A nanobody against bacterial ribosomal protein uL18

The target was uL18, a protein of the large subunit of the bacterial ribosome. The site spanned several strands and their connecting loops, with helices at its edges.

Target sequence: MSTRLIKKNRSKKKLDYDQHVVVVYRSNKNIVAQLIEPKTKKTLATANSYQEKGTKIERSTKVGLKMADIIKKKKITKVLFDRNGYLYHGRVKALAESIRENNVNI

Starting nanobody: QVQLQESGGGLVQAGGSLRLSCAASGNLDNLVLMGWYRQAPGKEREFVAGIQLGEPPGYADSVKGRFTISRDNAKNTVYLQMNSLKPEDTAVYYCAVILLDRGGPRGIYDYWGQGTQVTVSS

Here is the predicted structure of the unmutated complex.
């Protein structure tokens, strides 16, 4: 009997280029966004919903606003959005759209 | 898996001080937040203070200027210095550690202590 290793190749394409990435993480109650430097893969900043008030959507929008402020302060003009395997709707969409609406090319 | 041990709660008169400690054991890779929440009787658990990667500590508006959070990285321990305590600070205080799950569905793991009672009498 042979053992088969099944290796899933995640689509991390284009993350090695000179573009920063905003990656999202979600739980039932909270959402986190991280700003990642593409070449080093270092986390430059993290924004989270744990101290935000409001509905889950409102809190996600506030996380996007915080991330947009960080991105602008670092003088970064364009980021790629990594939805991290979540569907692009609801809280994930609210976060990403908040970044775009706050003048970050995403 | 992460385990949390809180200590330092108790009974204190208004205007007094207490220092809470939370020792974390286990793997703290991918830390988002290490901090404190509280829950008063009949109320929802609320954020008090937290230390997060690459940012200054965060505080709830109700405790700014009175509480100070700090961390001893060598001991994986977070402290909450609570000064100028008021009766409305009476609550069970919970240590929290929030980690990212980078290996699975890329979610978030929340770990909580059992809580320590803080009672502030007038």

Residues are numbered sequentially along each chain, without an antibody numbering scheme. All structures and outcomes were computed, and none was confirmed by experiment.

At the outset, the binder's CDR3 lay against target Y25, V32 and Y50, its CDR1 met target V32, N48 and Y50, and its CDR2 reached target T43 and N48. Each variant was made from the working design, the best one up to that point, and compared with it.

The swap I108F, in the binder's CDR3, lowered predicted affinity. The isoleucine had packed against target Y25, R26, S27, I31 and V32. Phenylalanine kept these and added N30 and Y50, but binder L100 lost target V32 and binder R106 lost its hydrogen bond to target N84. The ring may have won its contacts by displacing the rest of the loop.

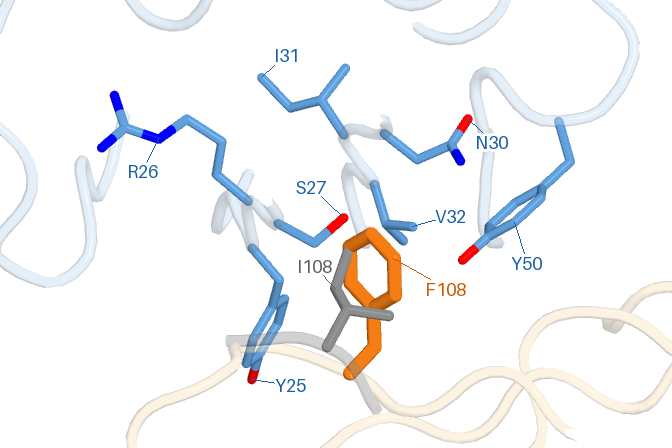
Binder I108F beside target Y25, V32 and Y50, with the old side chain in gray, the new one in orange and target residues in blue. Throughout, dashed lines are the polar contacts of just the one model drawn; the text counts only contacts that most of the models share.

Pairing L53D in CDR2 with I108F gave what was probably a much worse binder, by prediction. Binder L53 had rested on target T43, and aspartate put a charge in place of that nonpolar contact. No reliable pose emerged. Since I108F alone had cost less, the aspartate likely added to the damage.

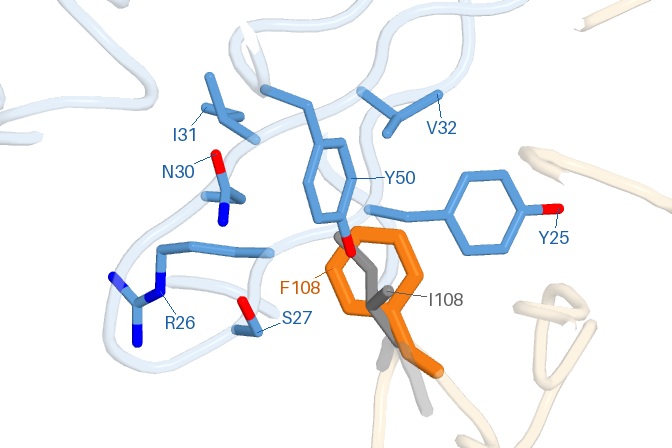
The I108F swap of the L53D/I108F variant, with target Y25, V32 and Y50.

Predicted binding by the G54F variant surpassed that of the working design. This CDR2 glycine had made no consistent contact, whereas phenylalanine lay along target T43, L44, A45 and T46. Covering that stretch of strand with a broad nonpolar ring apparently outweighed the loss of the hydrogen bond from binder R106 to target N84. G54F joined the working design.

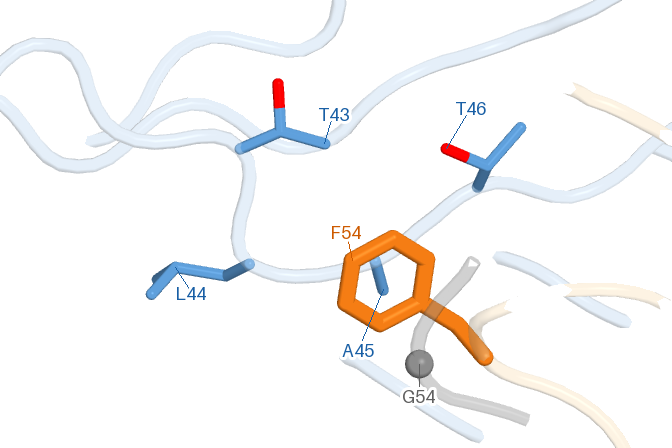
Binder G54F with target T43, L44, A45 and T46.

With I108N in CDR3, computed affinity fell sharply. Asparagine formed a hydrogen bond to target Y50 but gave up the isoleucine's packing on target Y25, R26, S27 and V32. A polar link seemed a poor exchange for a close nonpolar fit.

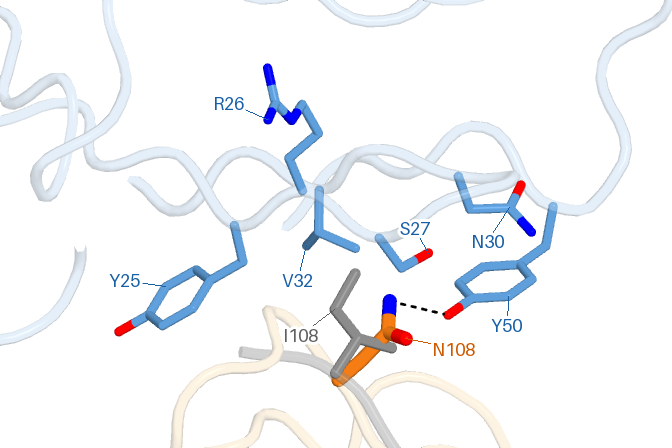
Binder I108N with target Y25, R26, V32 and Y50.

After P105V in CDR3, the modelled complex held about as well as before. The proline's backbone had hydrogen-bonded to target R4, while valine leaned on target L5. Binder R106 gained a salt bridge to target D82 and a backbone hydrogen bond to N84, but binder R102 left target Y25. These trades appeared to cancel, and proline was retained.

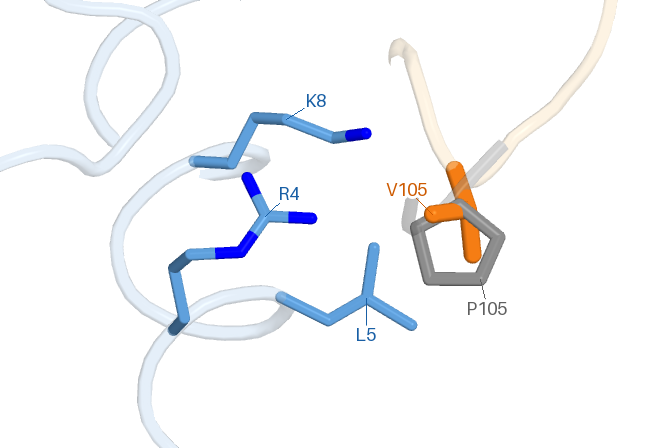
Binder P105V near target R4, L5 and K8, with the old binder laid onto the new pose.

The variant carrying E55L and G58F, both in CDR2, was predicted to associate less readily than the working design. Leucine removed a salt bridge to target K66 and only grazed target T46, while phenylalanine turned a marginal contact with target Q51 into packing. The lost charge pair was a plausible cause, though neither swap was tested alone.

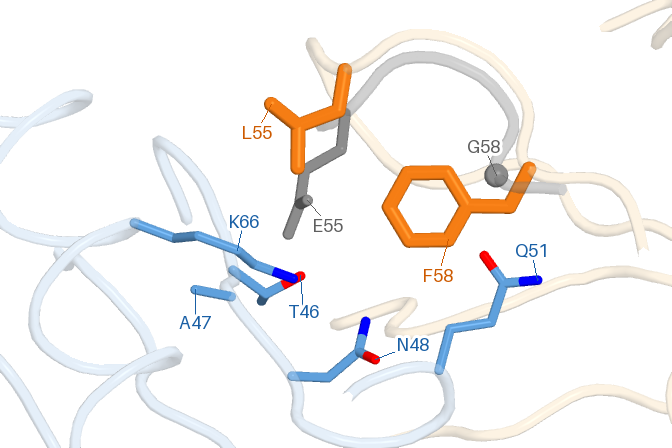
Binder E55L and G58F with target T46, Q51 and K66.

Tryptophan at binder position 108, the swap I108W, greatly lowered predicted affinity. The isoleucine's fit against target Y25, R26, S27 and V32 gave way to a complex that could not be modelled with confidence. Together with the milder penalty for phenylalanine, this suggested limited room for aromatic bulk.

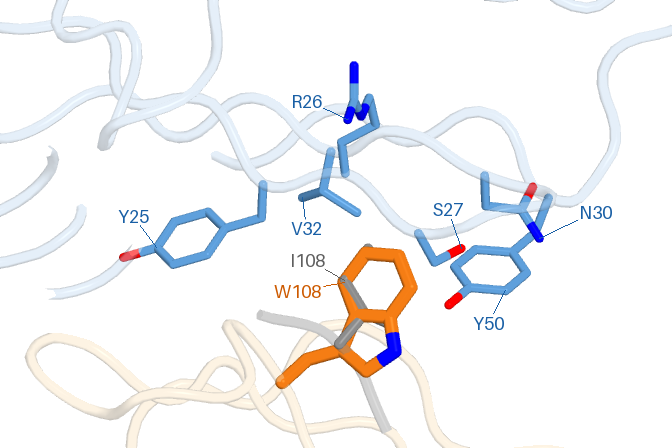
Binder I108W with target Y25, R26, S27 and V32.

L33F, in CDR1, was modelled as a much worse binder. Leucine had only brushed target N48 and Y50. Phenylalanine packed on Y50, but the neighboring binder V32 lost its hold on target V32 and N48, as though the ring had pushed CDR1 out of place.

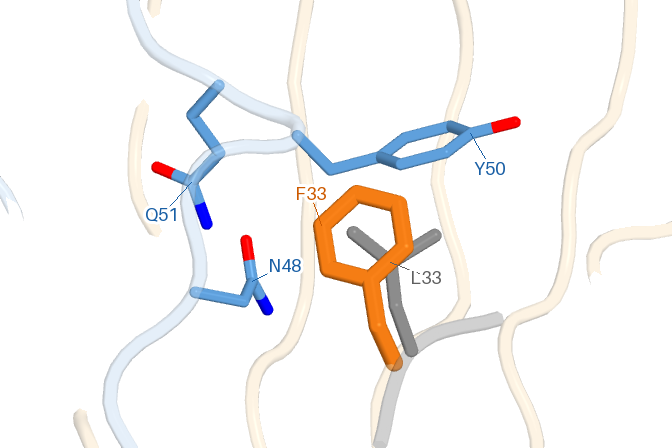
Binder L33F with target N48, Y50 and Q51.

Computed binding by the G107E variant, altered in CDR3, exceeded that of the working design. Like the glycine, glutamate made only glancing contact with target Y25 and Y86, so the visible changes lay elsewhere. Binder R102 moved from target Y25 to Q34 and hydrogen-bonded to the backbone of target K41, binder R106 formed a salt bridge with target D82, and binder I108 let go of target S27. Replacing a flexible glycine may have settled the loop into a better shape. G107E was carried forward.

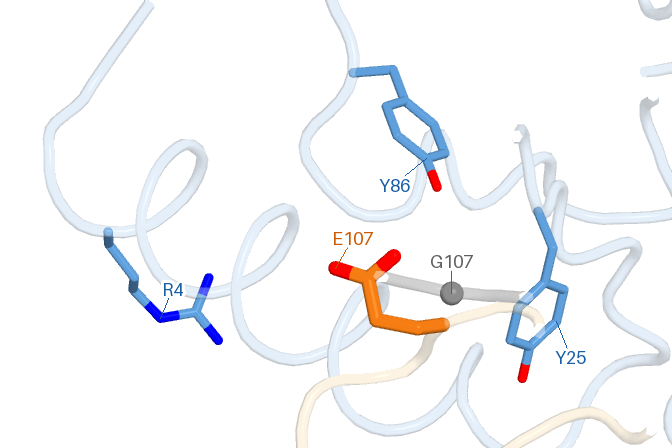
Binder G107E with target R4, Y25 and Y86.

With L99K in CDR3, predicted affinity decreased. Neither leucine nor lysine touched the target consistently, yet binder R102 lost its packing on target Q34. The direct contacts offered no explanation, although the leucine may have supported the loop's shape.

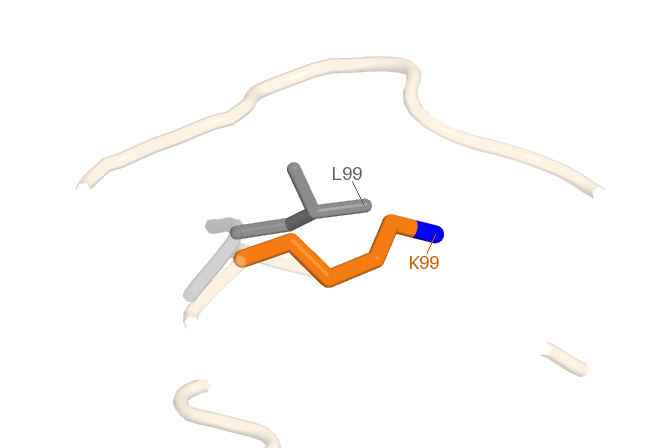
Binder L99K, with no target residue close enough to be drawn.

The CDR3 swap I98L weakened the modelled complex greatly. Both isomers packed on target Y50, but with leucine, binder F54 lost target T43 and binder I108 lost target R26 and V32. Isoleucine branches closer to the backbone, and that shape may have set how the loops met the target.

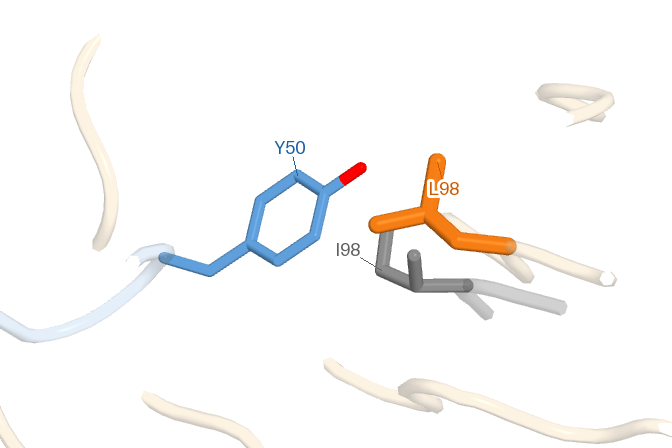
Binder I98L with target Y50.

A variant with R102I and R106G, both in CDR3, was expected to associate less readily. Binder R102 had packed on target Q34 and I36 and hydrogen-bonded to the K41 backbone, whereas isoleucine reached only target Y25. Glycine surrendered the salt bridge from R106 to target D82 and its contacts with N84. New backbone hydrogen bonds from binder G104 and P105 to target K8 and R4 evidently did not compensate, and the cost could not be divided between the swaps.

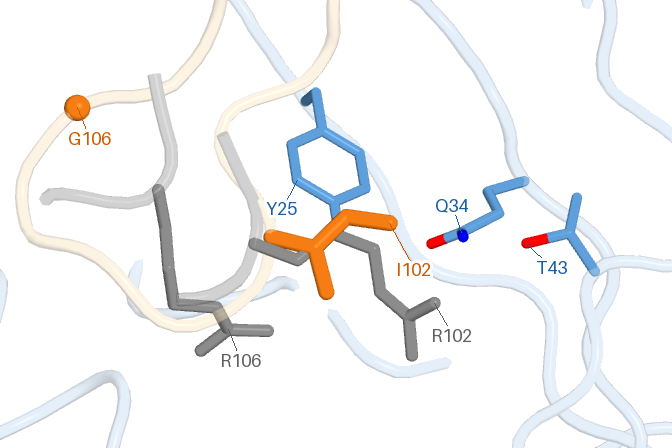
Binder R102I and R106G with target Y25, Q34 and T43, the old binder laid onto the new pose.

Together, Y59A in CDR2 and E107V in CDR3 left predicted affinity about level. Position 59 still skimmed target Q51, and valine brushed target R4 and Y25 where glutamate had brushed Y25 and Y86. Binder E55 gained a hydrogen bond to the backbone of target N48 but also approached the like-charged target E52. Unless the swaps offset each other, a negative charge at 107 was not essential. Neither was kept.

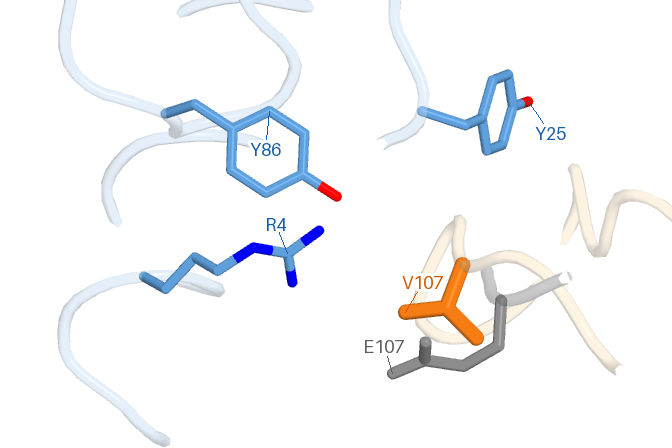
The E107V swap of the Y59A/E107V variant, with target R4, Y25 and Y86.

Combining D101H and I108D in CDR3 gave, by computation, a far worse binder. Histidine stayed at the fringe of target Y25, as aspartate had. The new D108 abandoned target Y25, R26 and V32 for slight contact with S27 and N28, and the pose shifted. Binder Y109 moved onto target Y25 and R26, while binder V32 and R102 lost packing. This echoed I108N, although D101H may have contributed.

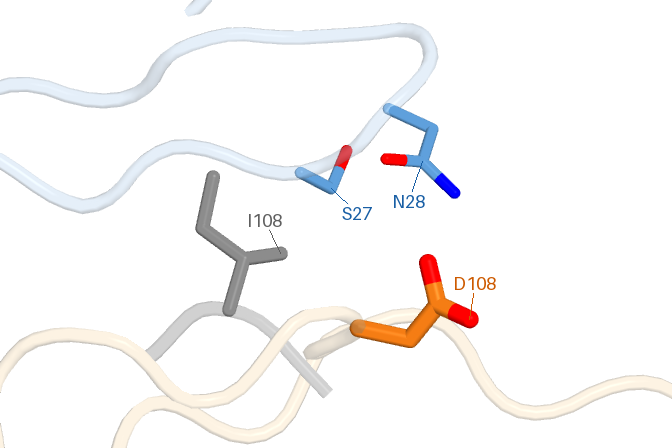
The I108D swap of the D101H/I108D variant, with target S27 and N28 and the old binder laid onto the new pose.

Predicted binding with Y59F in CDR2 and R106M in CDR3 resembled that of the working design. Position 59 remained barely in touch with target Q51. Methionine lost the salt bridge to target D82 but kept the backbone hydrogen bond to N84 and packed on target K8, K12, Y25 and N84. A long nonpolar chain could apparently stand in for arginine here. The working design was unchanged.

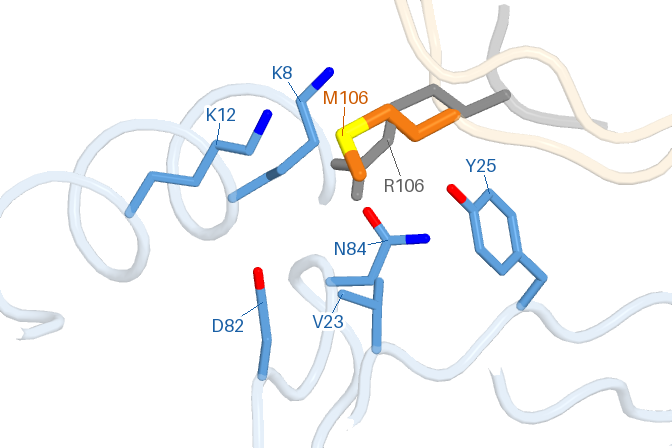
The R106M swap of the Y59F/R106M variant, with target K8, K12, Y25, D82 and N84.

For R102V with R106G in CDR3, computed affinity dropped. Valine settled on target Y25, leaving Q34, I36 and K41. Glycine made a backbone hydrogen bond to target Y86 in place of the arginine's contacts with D82 and N84, and binder I108 picked up target I31. Again, shortening both arginines seemed to cost the loop its reach.

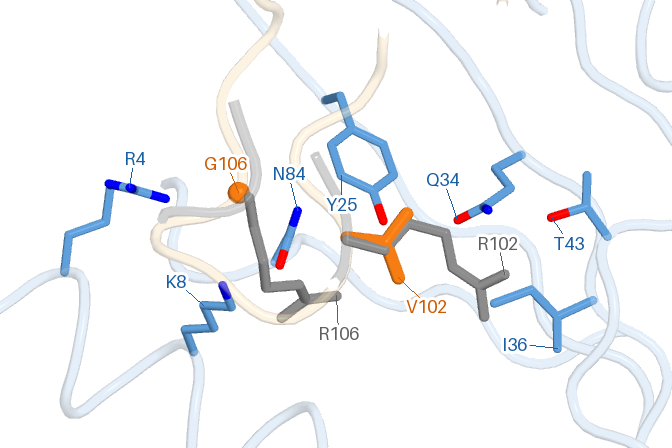
Binder R102V and R106G with target Y25, Q34, I36 and N84.

With Q52T in CDR2 and D110E in CDR3, the modelled complex strengthened. Threonine gave up the glutamine's hydrogen bond to target N48 and barely reached it. Glutamate packed on target Y50 and hydrogen-bonded to it, where the aspartate in the working design had only grazed it. The extra methylene offered a plausible explanation, but neither swap was isolated. Both entered the working design.

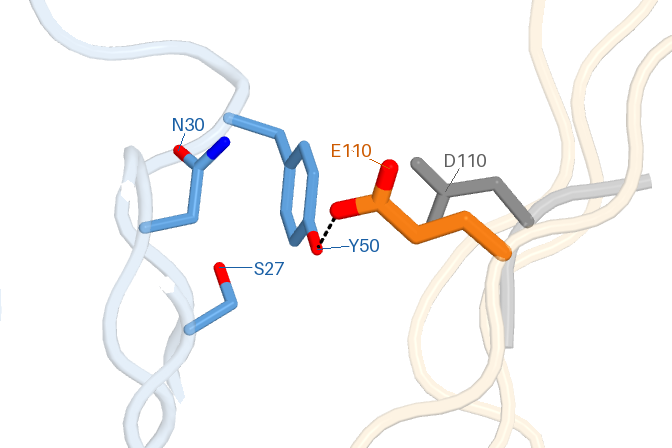
The D110E swap of the Q52T/D110E variant, with target S27, N30 and Y50.

The P57G variant, altered in CDR2, was predicted to associate about as readily as the working design. Neither residue made lasting contact with the target, and the added backbone freedom seemed to matter little. Proline stayed.

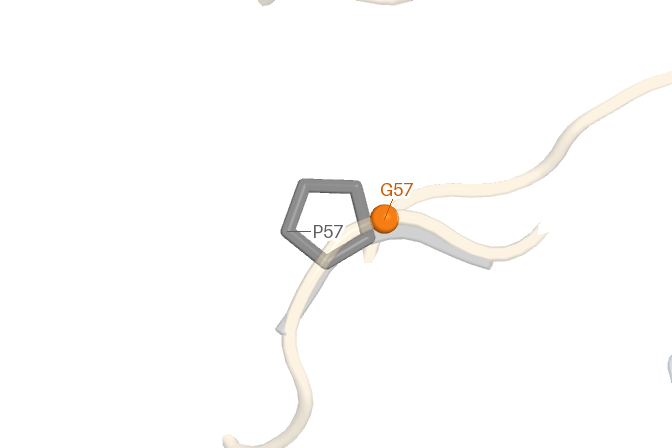
Binder P57G, with no target residue close enough to be drawn.

E110N, in CDR3, lowered predicted affinity. Asparagine preserved the hydrogen bond to target Y50 but lost the packing against it. The glutamate's length, and perhaps its charge, appeared to supply something that the hydrogen bond alone did not, so it was retained.

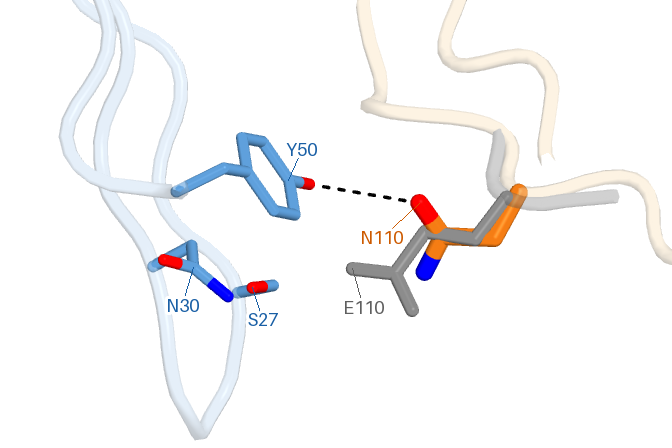
Binder E110N with target S27, N30 and Y50.

The best design overall carried Q52T, G54F, G107E and D110E, and was predicted to bind far better than the starting nanobody. In its confidently modelled interface, binder E107 now formed salt bridges with target R4 and K8. The binder's framework also took part, with Y37 hydrogen-bonded to the backbone of target Y50, F47 against target Q51 and D61 paired with target K53.

Final sequence: QVQLQESGGGLVQAGGSLRLSCAASGNLDNLVLMGWYRQAPGKEREFVAGITLFEPPGYADSVKGRFTISRDNAKNTVYLQMNSLKPEDTAVYYCAVILLDRGGPREIYEYWGQGTQVTVSS

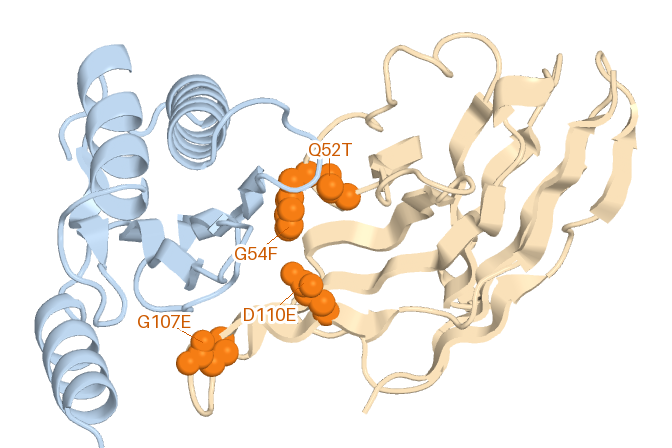
The whole final complex, with the target in pale blue, the binder in pale orange and the side chains that differ from the start as orange spheres.

For this target, the predictions favored a closely fitted nonpolar center. Binder I108 and L100 covered target Y25 and V32, binder I98 met target Y50, and binder V32 rested on target V32 and N48. An aromatic ring at binder 54 extended the interface along target T43 to T46. Around this center, the predictions favored glutamate at 110 for target Y50 and a residue other than glycine at 107. Less certainly, they favored an acid at 55 opposite target K66 and long side chains at 102 and 106, reaching target Q34 and N84. Binder positions 57, 59 and 105 tolerated the swaps tried.

The predictions disfavored polar or aromatic residues at binder 108, phenylalanine at 33, leucine at 98, lysine at 99, probably aspartate at 53, and shortening both CDR3 arginines together. A new contact tended to be worth little when it came at the expense of packing in the center.